# Editing a minibinder against a MaoC family dehydratase

The target, a MaoC family dehydratase from a Dehalococcoidia bacterium: MLPAPGEELNLGRWVVDDEFVQEYLGAVEDSSPIYREVDAVPPLALAARALGALLEELSLPPGAIHGAQELDCRRMVRHGEEVSCIARPSRPMRRGDWQFVTFDFTLYGANDEPVVSGKSTVLIPG

The starting binder, 65 residues long: MTVRVEARDRAGRTVDITRRAPPRVSDTAERFRYASRIEAEALRALRAGGDITMRVRFEPDLDAR

Structure prediction before any mutation:
């Protein structure tokens, strides 16, 4: 079941600490030291967590696939920051045998500062 | 799949990397793994601190089966 277009989905509040980052780097098999050198959370770690939380919140039909990913960081999130993630689905768009749904998400830092915006597109058969 | 990473530091230095992933990069985990490499490459090129703006995007090859 897809949420209504424009419906806000609260994907959680996360403390982005070393454990958060190391879990992601392990999953993508990345041993690069750069993220510690510049004290930056990998932007794609944030997108992966948002996508994972989104998929857990939704009951997508079998065969749904992740199509496109977009991420725009106004700044790098630093280790130890707490962020909250809100997502909103687009109206489904049918193309051939697929429905395209885009989920626009925003990560907010302290004082509701928007720090990251992104877009995850899911393709649903039928 | 095409991955593009754009980054800019406070001094105005920019990095813009575009790569086409091999065809075997097809599921979500593999797409993120591949894109993660390009993201790290961009950060290494700048080696700037937290005042980096960055845009990452990846999309499927529309001509794929």
């Amino acid at each position: 079941m897809l949420p209504a277009p424009g419906e806000e989905l609260n994907l959680g509040r996360w403390v982005v600490d070393d454990e958060f980052v190391q879990e992601y780097l392990g999953a993508v098999e990345d041993s690069s030291p750069i993220y510690r050198e510049v004290d930056a959370v990998p932007p794609l770690a944030l997108a992966a967590r948002a996508l994972g939380a989104l998929l857990e919140e939704l009951s997508l039909p079998p065969g749904a696939i992740h199509g496109a990913q977009e991420l725009d960081c106004r700044r790098m999130v630093r280790h130890g920051e707490e962020v909250s993630c809100i997502a909103r689905p687009s109206r489904p768009m049918r193309r051939g045998d697929w429905q395209f749904v885009t989920f626009d998400f925003t990560l907010y830092g302290a004082n509701d500062e928007p720090v990251v915006s992104g877009k995850s597109t899911v393709l649903i058969p039928g | 799949m095409t991955v593009r990473v754009e980054a800019r530091d406070r001094a105005g230095r920019t990095v813009d990397i575009t790569r086409r992933a091999p065809p075997r990069v097809s599921d979500t985990a593999e797409r993120f793994r591949y894109a993660s490499r390009i993201e790290a490459e961009a950060l290494r090129a700048l080696r700037a601190g937290g005042d980096i703006t960055m845009r990452v995007r990846f999309e499927p090859d529309l001509d794929a089966r």

The binder's first helix lies across a largely nonpolar target surface that includes Val28, Tyr35, Pro43, Leu44 and Leu51. Its third strand pairs, backbone to backbone, with the target strand running from Gln69 to Cys73.

Nothing here rests on measurement; all structures and effects are predicted. Each candidate is made from, and compared with, the template, meaning the best binder so far.

## 1. Met54Tyr

With Met54Tyr, predicted binding to the target gets better. Tyrosine keeps this strand position's contact with target Pro43 and its backbone hydrogen bond to target Cys73, and now also rests against that cysteine. Binder Val56 gains contact with target Leu71. The broad ring plausibly improves packing enough to outweigh lost hydrogen bonds to target Asp30 and Met76. Tyr54 is carried forward.

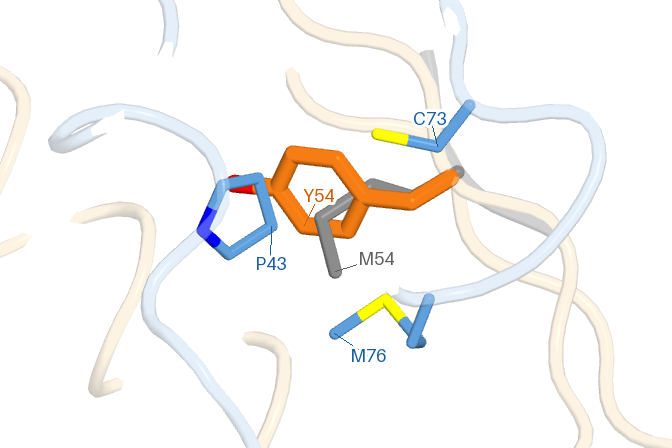
Met54Tyr beside target Pro43, Cys73 and Met76, with the old side chain gray, the new one orange and target residues blue. These views use one predicted model apiece and draw its polar contacts as dashes; the text follows the consensus of the predictions, so the two can differ.

## 2. Ile52Glu, Val56Phe and Pro60His

Carrying Ile52Glu, Val56Phe and Pro60His, the binder is predicted to bind worse than the template. Positions 52 and 60 loosen their contacts with target Met76 and Gly67, respectively. Binder Phe56 meets target Pro43 instead of Leu44 and Leu71, and loses the backbone bond to Leu71. Its ring may be too bulky for the strand pairing, but any of the edits could contribute.

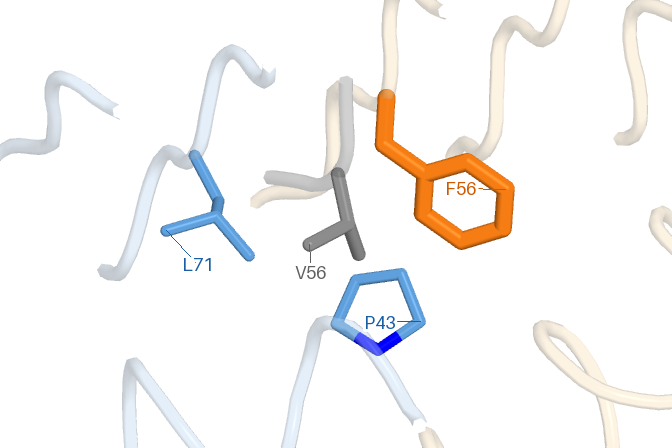
Val56Phe near target Pro43 and Leu71, with the old binder laid onto the new pose.

## 3. Val56Ile

After Val56Ile, the modelled complex is about as stable as before. Isoleucine, like valine, touches target Leu44 and Leu71 and keeps the backbone bond to Leu71. Both are beta-branched residues that suit strands, which may explain the tolerance. The template keeps valine.

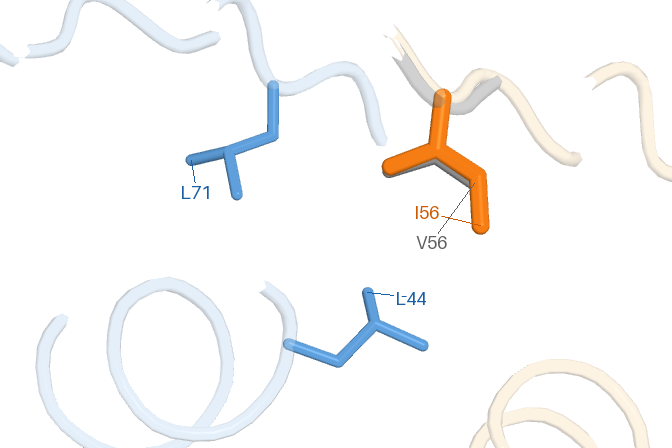
Val56Ile with target Leu44 and Leu71.

## 4. Ile52Val

The Ile52Val mutant shows diminished predicted binding. This loop residue still lies against target Met76 and even gains a backbone hydrogen bond to it, while binder Leu43 loses contact with target Ile34. The shorter side chain may bury less nonpolar surface. Isoleucine stays.

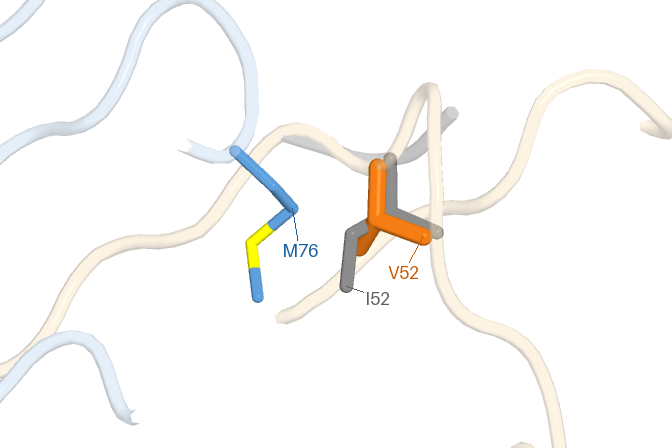
Ile52Val beside target Met76.

## 5. Glu39Tyr and Pro60Met

When it comes to Glu39Tyr with Pro60Met, predicted binding gets far worse. In the binder's helix, Glu39 hydrogen-bonds to the backbone of target Leu44. Tyrosine gives up that bond and lies against target Tyr35, Pro42 and Pro43. Binder Met60 adds a backbone bond to target Gly67 and contact with Ile65. A carboxylate is a good partner for a backbone NH, so its loss is a likely cause, though neither edit is tested alone.

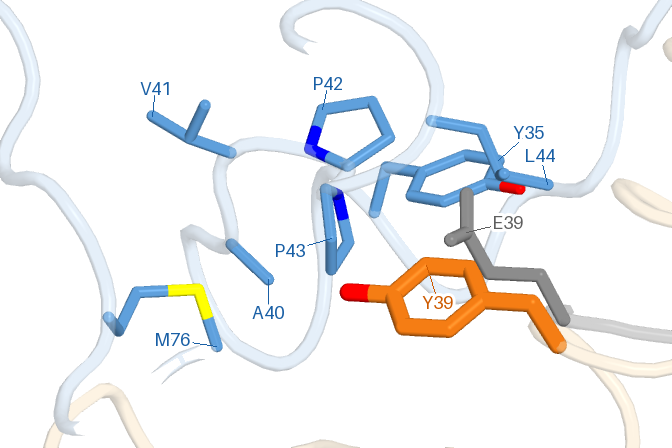
Glu39Tyr among target residues including Tyr35, Pro42, Pro43 and Leu44.

## 6. Phe32Trp and Val56Ile

Carrying Phe32Trp and Val56Ile, the binder is expected to bind better than the template. On the helix, tryptophan retains phenylalanine's contacts with target Leu44, Ala47, Ala48, Leu51 and Gln69. It also reaches target His66 and hydrogen-bonds to it, which a phenyl ring, lacking the indole NH, cannot do. Position 56 keeps its contacts, and Val56Ile alone is neutral in candidate 3, so tryptophan probably supplies the gain. Both edits enter the template.

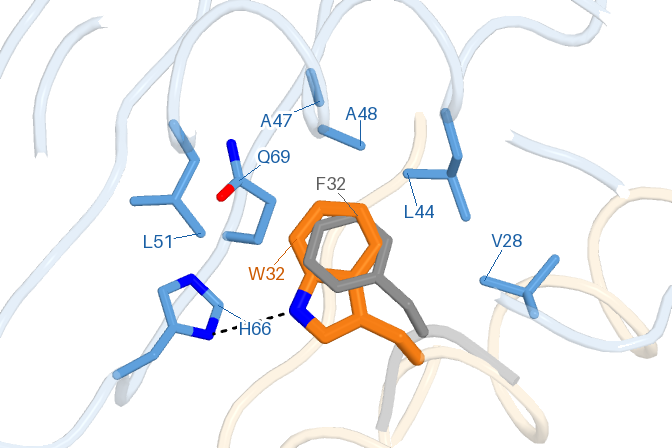
Phe32Trp among target residues including Leu44, Leu51, His66 and Gln69.

## 7. Ala35Lys

Owing to Ala35Lys, the modelled complex weakens sharply. Alanine on this helix only grazes target Leu44, and lysine finds no firm partner either. Meanwhile, binder Trp32 loses its contacts with target Leu51 and His66, including the hydrogen bond. A long, charged side chain one turn away appears to disturb the tryptophan. The edit is dropped.

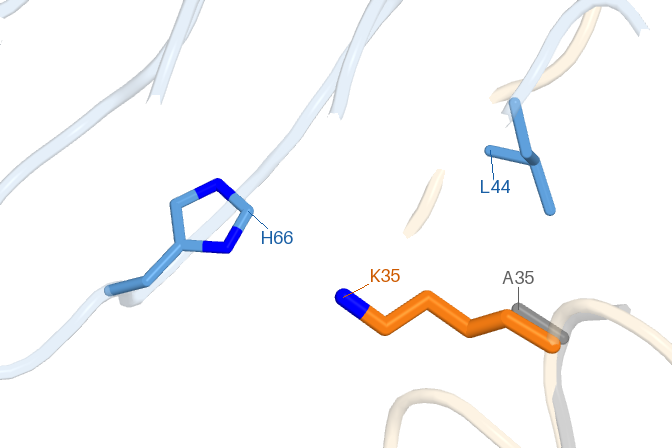
Ala35Lys near target Leu44 and His66.

## 8. Phe58His

For the Phe58His mutant, computed binding is diminished. This strand position keeps its backbone bond and contact with target Gln69 but no longer reaches target Leu44 or His66. The smaller, more polar ring probably covers this patch less well, and phenylalanine stays.

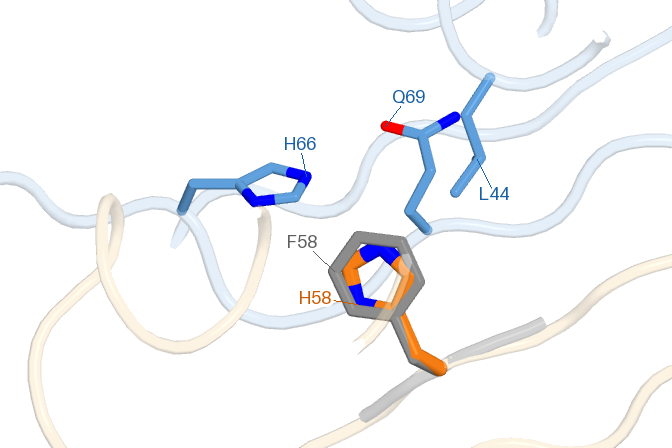
Phe58His with target Leu44, His66 and Gln69.

## 9. Arg31Gln, Ala48Lys and Arg65Lys

With Arg31Gln, Ala48Lys and Arg65Lys, predicted binding gets worse. Glutamine loses the hydrogen bond that arginine makes from the helix to the backbone of target His66, and binder Trp32 loses its own bond to that residue. The binder's loop positions 48 and 65 have little target contact before or after. That points to glutamine's shorter reach, without isolating it.

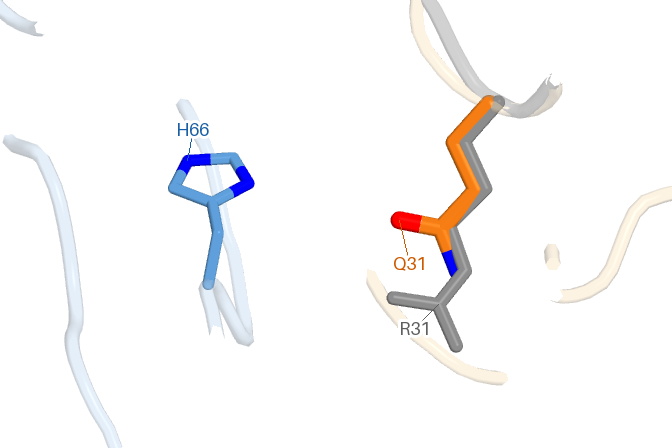
Arg31Gln beside target His66.

## 10. Ala40Met

Carrying Ala40Met, the binder is predicted to bind less well than the template. Alanine sits against target Tyr35, whereas methionine meets target Ile34, which binder Leu43 then stops touching. The helix seems to have room here only for something small, so the template's alanine is likely the better fit.

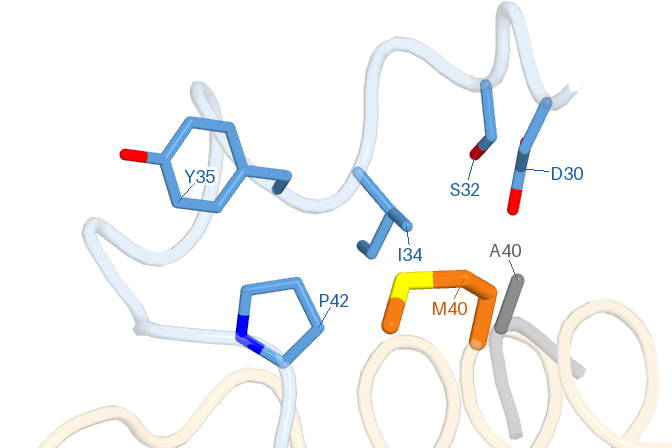
Ala40Met among target residues including Ile34 and Tyr35.

## 11. Arg33Ile, Glu39Pro and Arg55Leu

Under Arg33Ile, Glu39Pro and Arg55Leu, the modelled complex weakens greatly, and the binder shifts position. Residue 33 keeps target Val28 but loses Glu29. Residue 39 loses all steady contact, including its bond to target Leu44. Residue 55 trades a salt bridge with target Asp72 for contact with Glu70. Proline may also distort the helix. The blame cannot be divided, though removing binder Glu39 again accompanies a large loss.

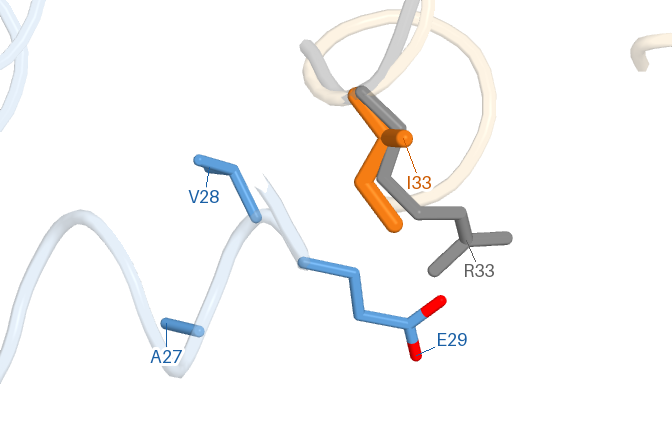
Arg33Ile near target Ala27, Val28 and Glu29.

## 12. Tyr54Met and Ile56Val

The double mutant Tyr54Met and Ile56Val has diminished predicted binding. Restoring these starting residues preserves the strand's backbone bonds but removes packing against target Cys73 and Leu71. Read alongside candidates 1 and 3, this suggests that tyrosine is the greater loss. The template is unchanged.

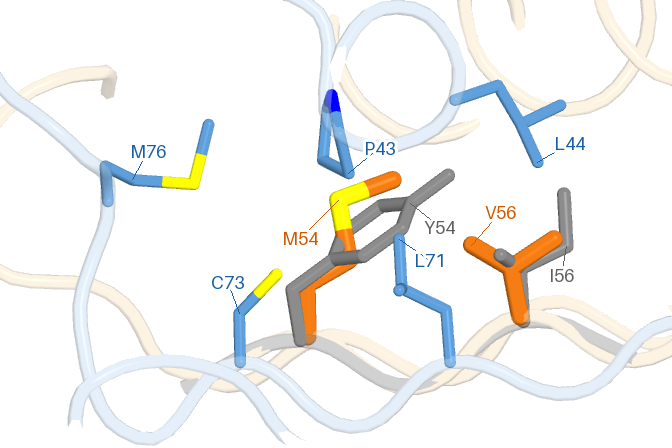
Tyr54Met and Ile56Val with target Pro43, Leu44, Leu71, Cys73 and Met76.

## 13. Ala35Pro

As for Ala35Pro, predicted binding gets worse. Proline, like alanine, only brushes target Leu44, but binder Trp32 loses its bond to target His66, and binder Leu43 parts from target Ile34. Proline lacks the backbone NH that a helix uses, so it may unsettle these neighbours. Alanine stays.

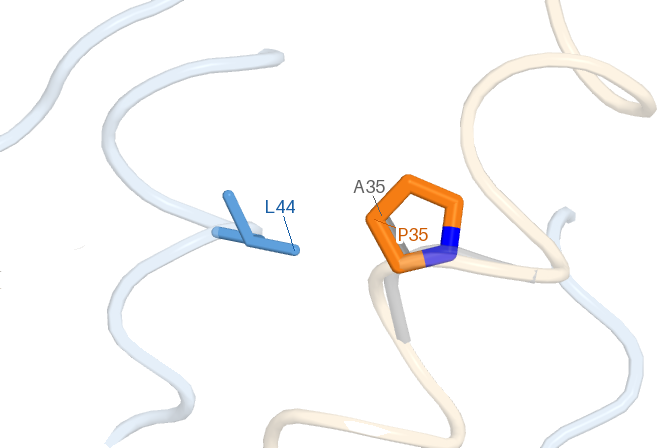
Ala35Pro beside target Leu44.

## 14. Trp32Phe and Arg44Leu

Bearing Trp32Phe and Arg44Leu, the binder is expected to bind worse than the template. Phenylalanine keeps most of tryptophan's contacts but gives up target His66 and its hydrogen bond. Further along the helix, leucine touches target Ile34 just as arginine does. The result fits the preference for tryptophan inferred from candidate 6, although Arg44Leu may contribute. Neither edit is kept.

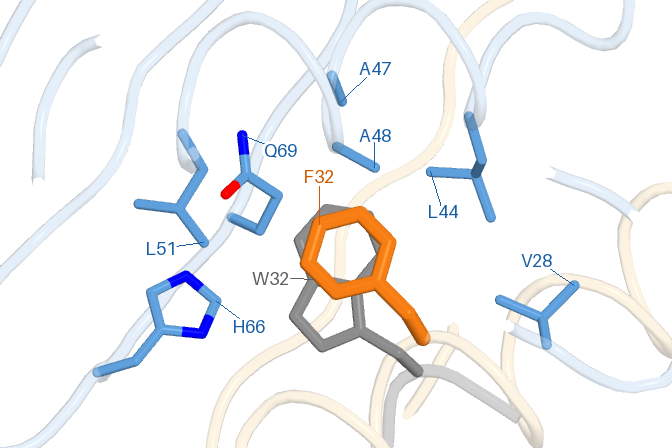
Trp32Phe among target residues including Leu44, Leu51, His66 and Gln69.

## 15. Ile52Val

Owing to Ile52Val, now made on the template containing Trp32 and Ile56, the modelled complex weakens. Both side chains touch target Met76, so the contacts offer no explanation. The outcome agrees with candidate 4, and isoleucine remains.

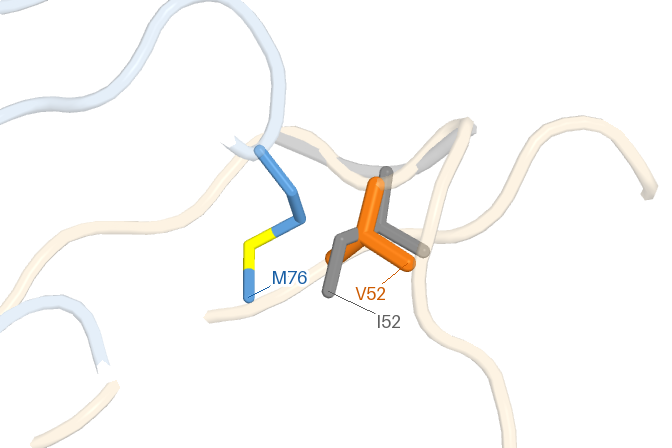
Ile52Val with target Met76.

## 16. Pro23Val, Arg44Glu and Ala64Asp

In the mutant combining Pro23Val, Arg44Glu and Ala64Asp, predicted binding is greatly enhanced. Binder Glu44 keeps the contact with target Ile34 and adds a hydrogen bond to target Ser32, a suitable partner for a carboxylate. Binder Arg31 gains a bond to the backbone of target Gly67, and binder Trp32 reaches target Tyr24, although binder Ile56 loses its packing against target Leu71.

Loop positions 23 and 64 make no lasting target contact before or after. Glu44 offers the most direct explanation, but the loop edits could act through shape or charge. All three are kept.

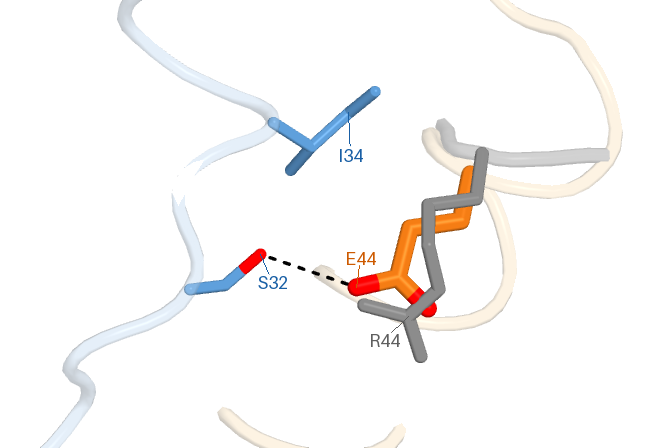
Arg44Glu beside target Ser32 and Ile34.

## The final design

Candidate 16 is the best overall, with a confidently modelled interface and far better predicted binding than the start. It carries Pro23Val, Phe32Trp, Arg44Glu, Met54Tyr, Val56Ile and Ala64Asp.

Its sequence: MTVRVEARDRAGRTVDITRRAPVRVSDTAERWRYASRIEAEALEALRAGGDITYRIRFEPDLDDR

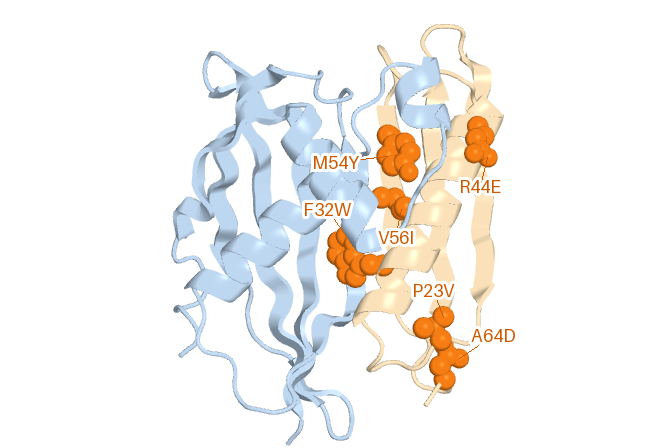
The whole final complex, with the target pale blue, the binder pale orange and side chains that differ from the start as orange spheres.

## What this target wants from a binder

On the binder's helix, the predictions favor tryptophan at 32, covering the nonpolar patch around target Leu44 while bonding to target His66, and small alanines at 35 and 40. They also favor Arg31, Glu39 and Glu44 as the binder's hydrogen-bonding side chains, though that evidence comes from combined edits.

Along the binder's strand, they favor intact backbone pairing with target Gln69, Leu71 and Cys73, supported by tyrosine at binder position 54, valine or isoleucine at 56 and phenylalanine at 58. In the preceding loop, isoleucine is preferred at 52.

The predictions argue against proline in the contact helix, long side chains at 35 or 40, a shorter one at 52 and a smaller, polar ring at 58. Less certainly, they warn against a bulky ring at 56 and against giving up the carboxylate at 39.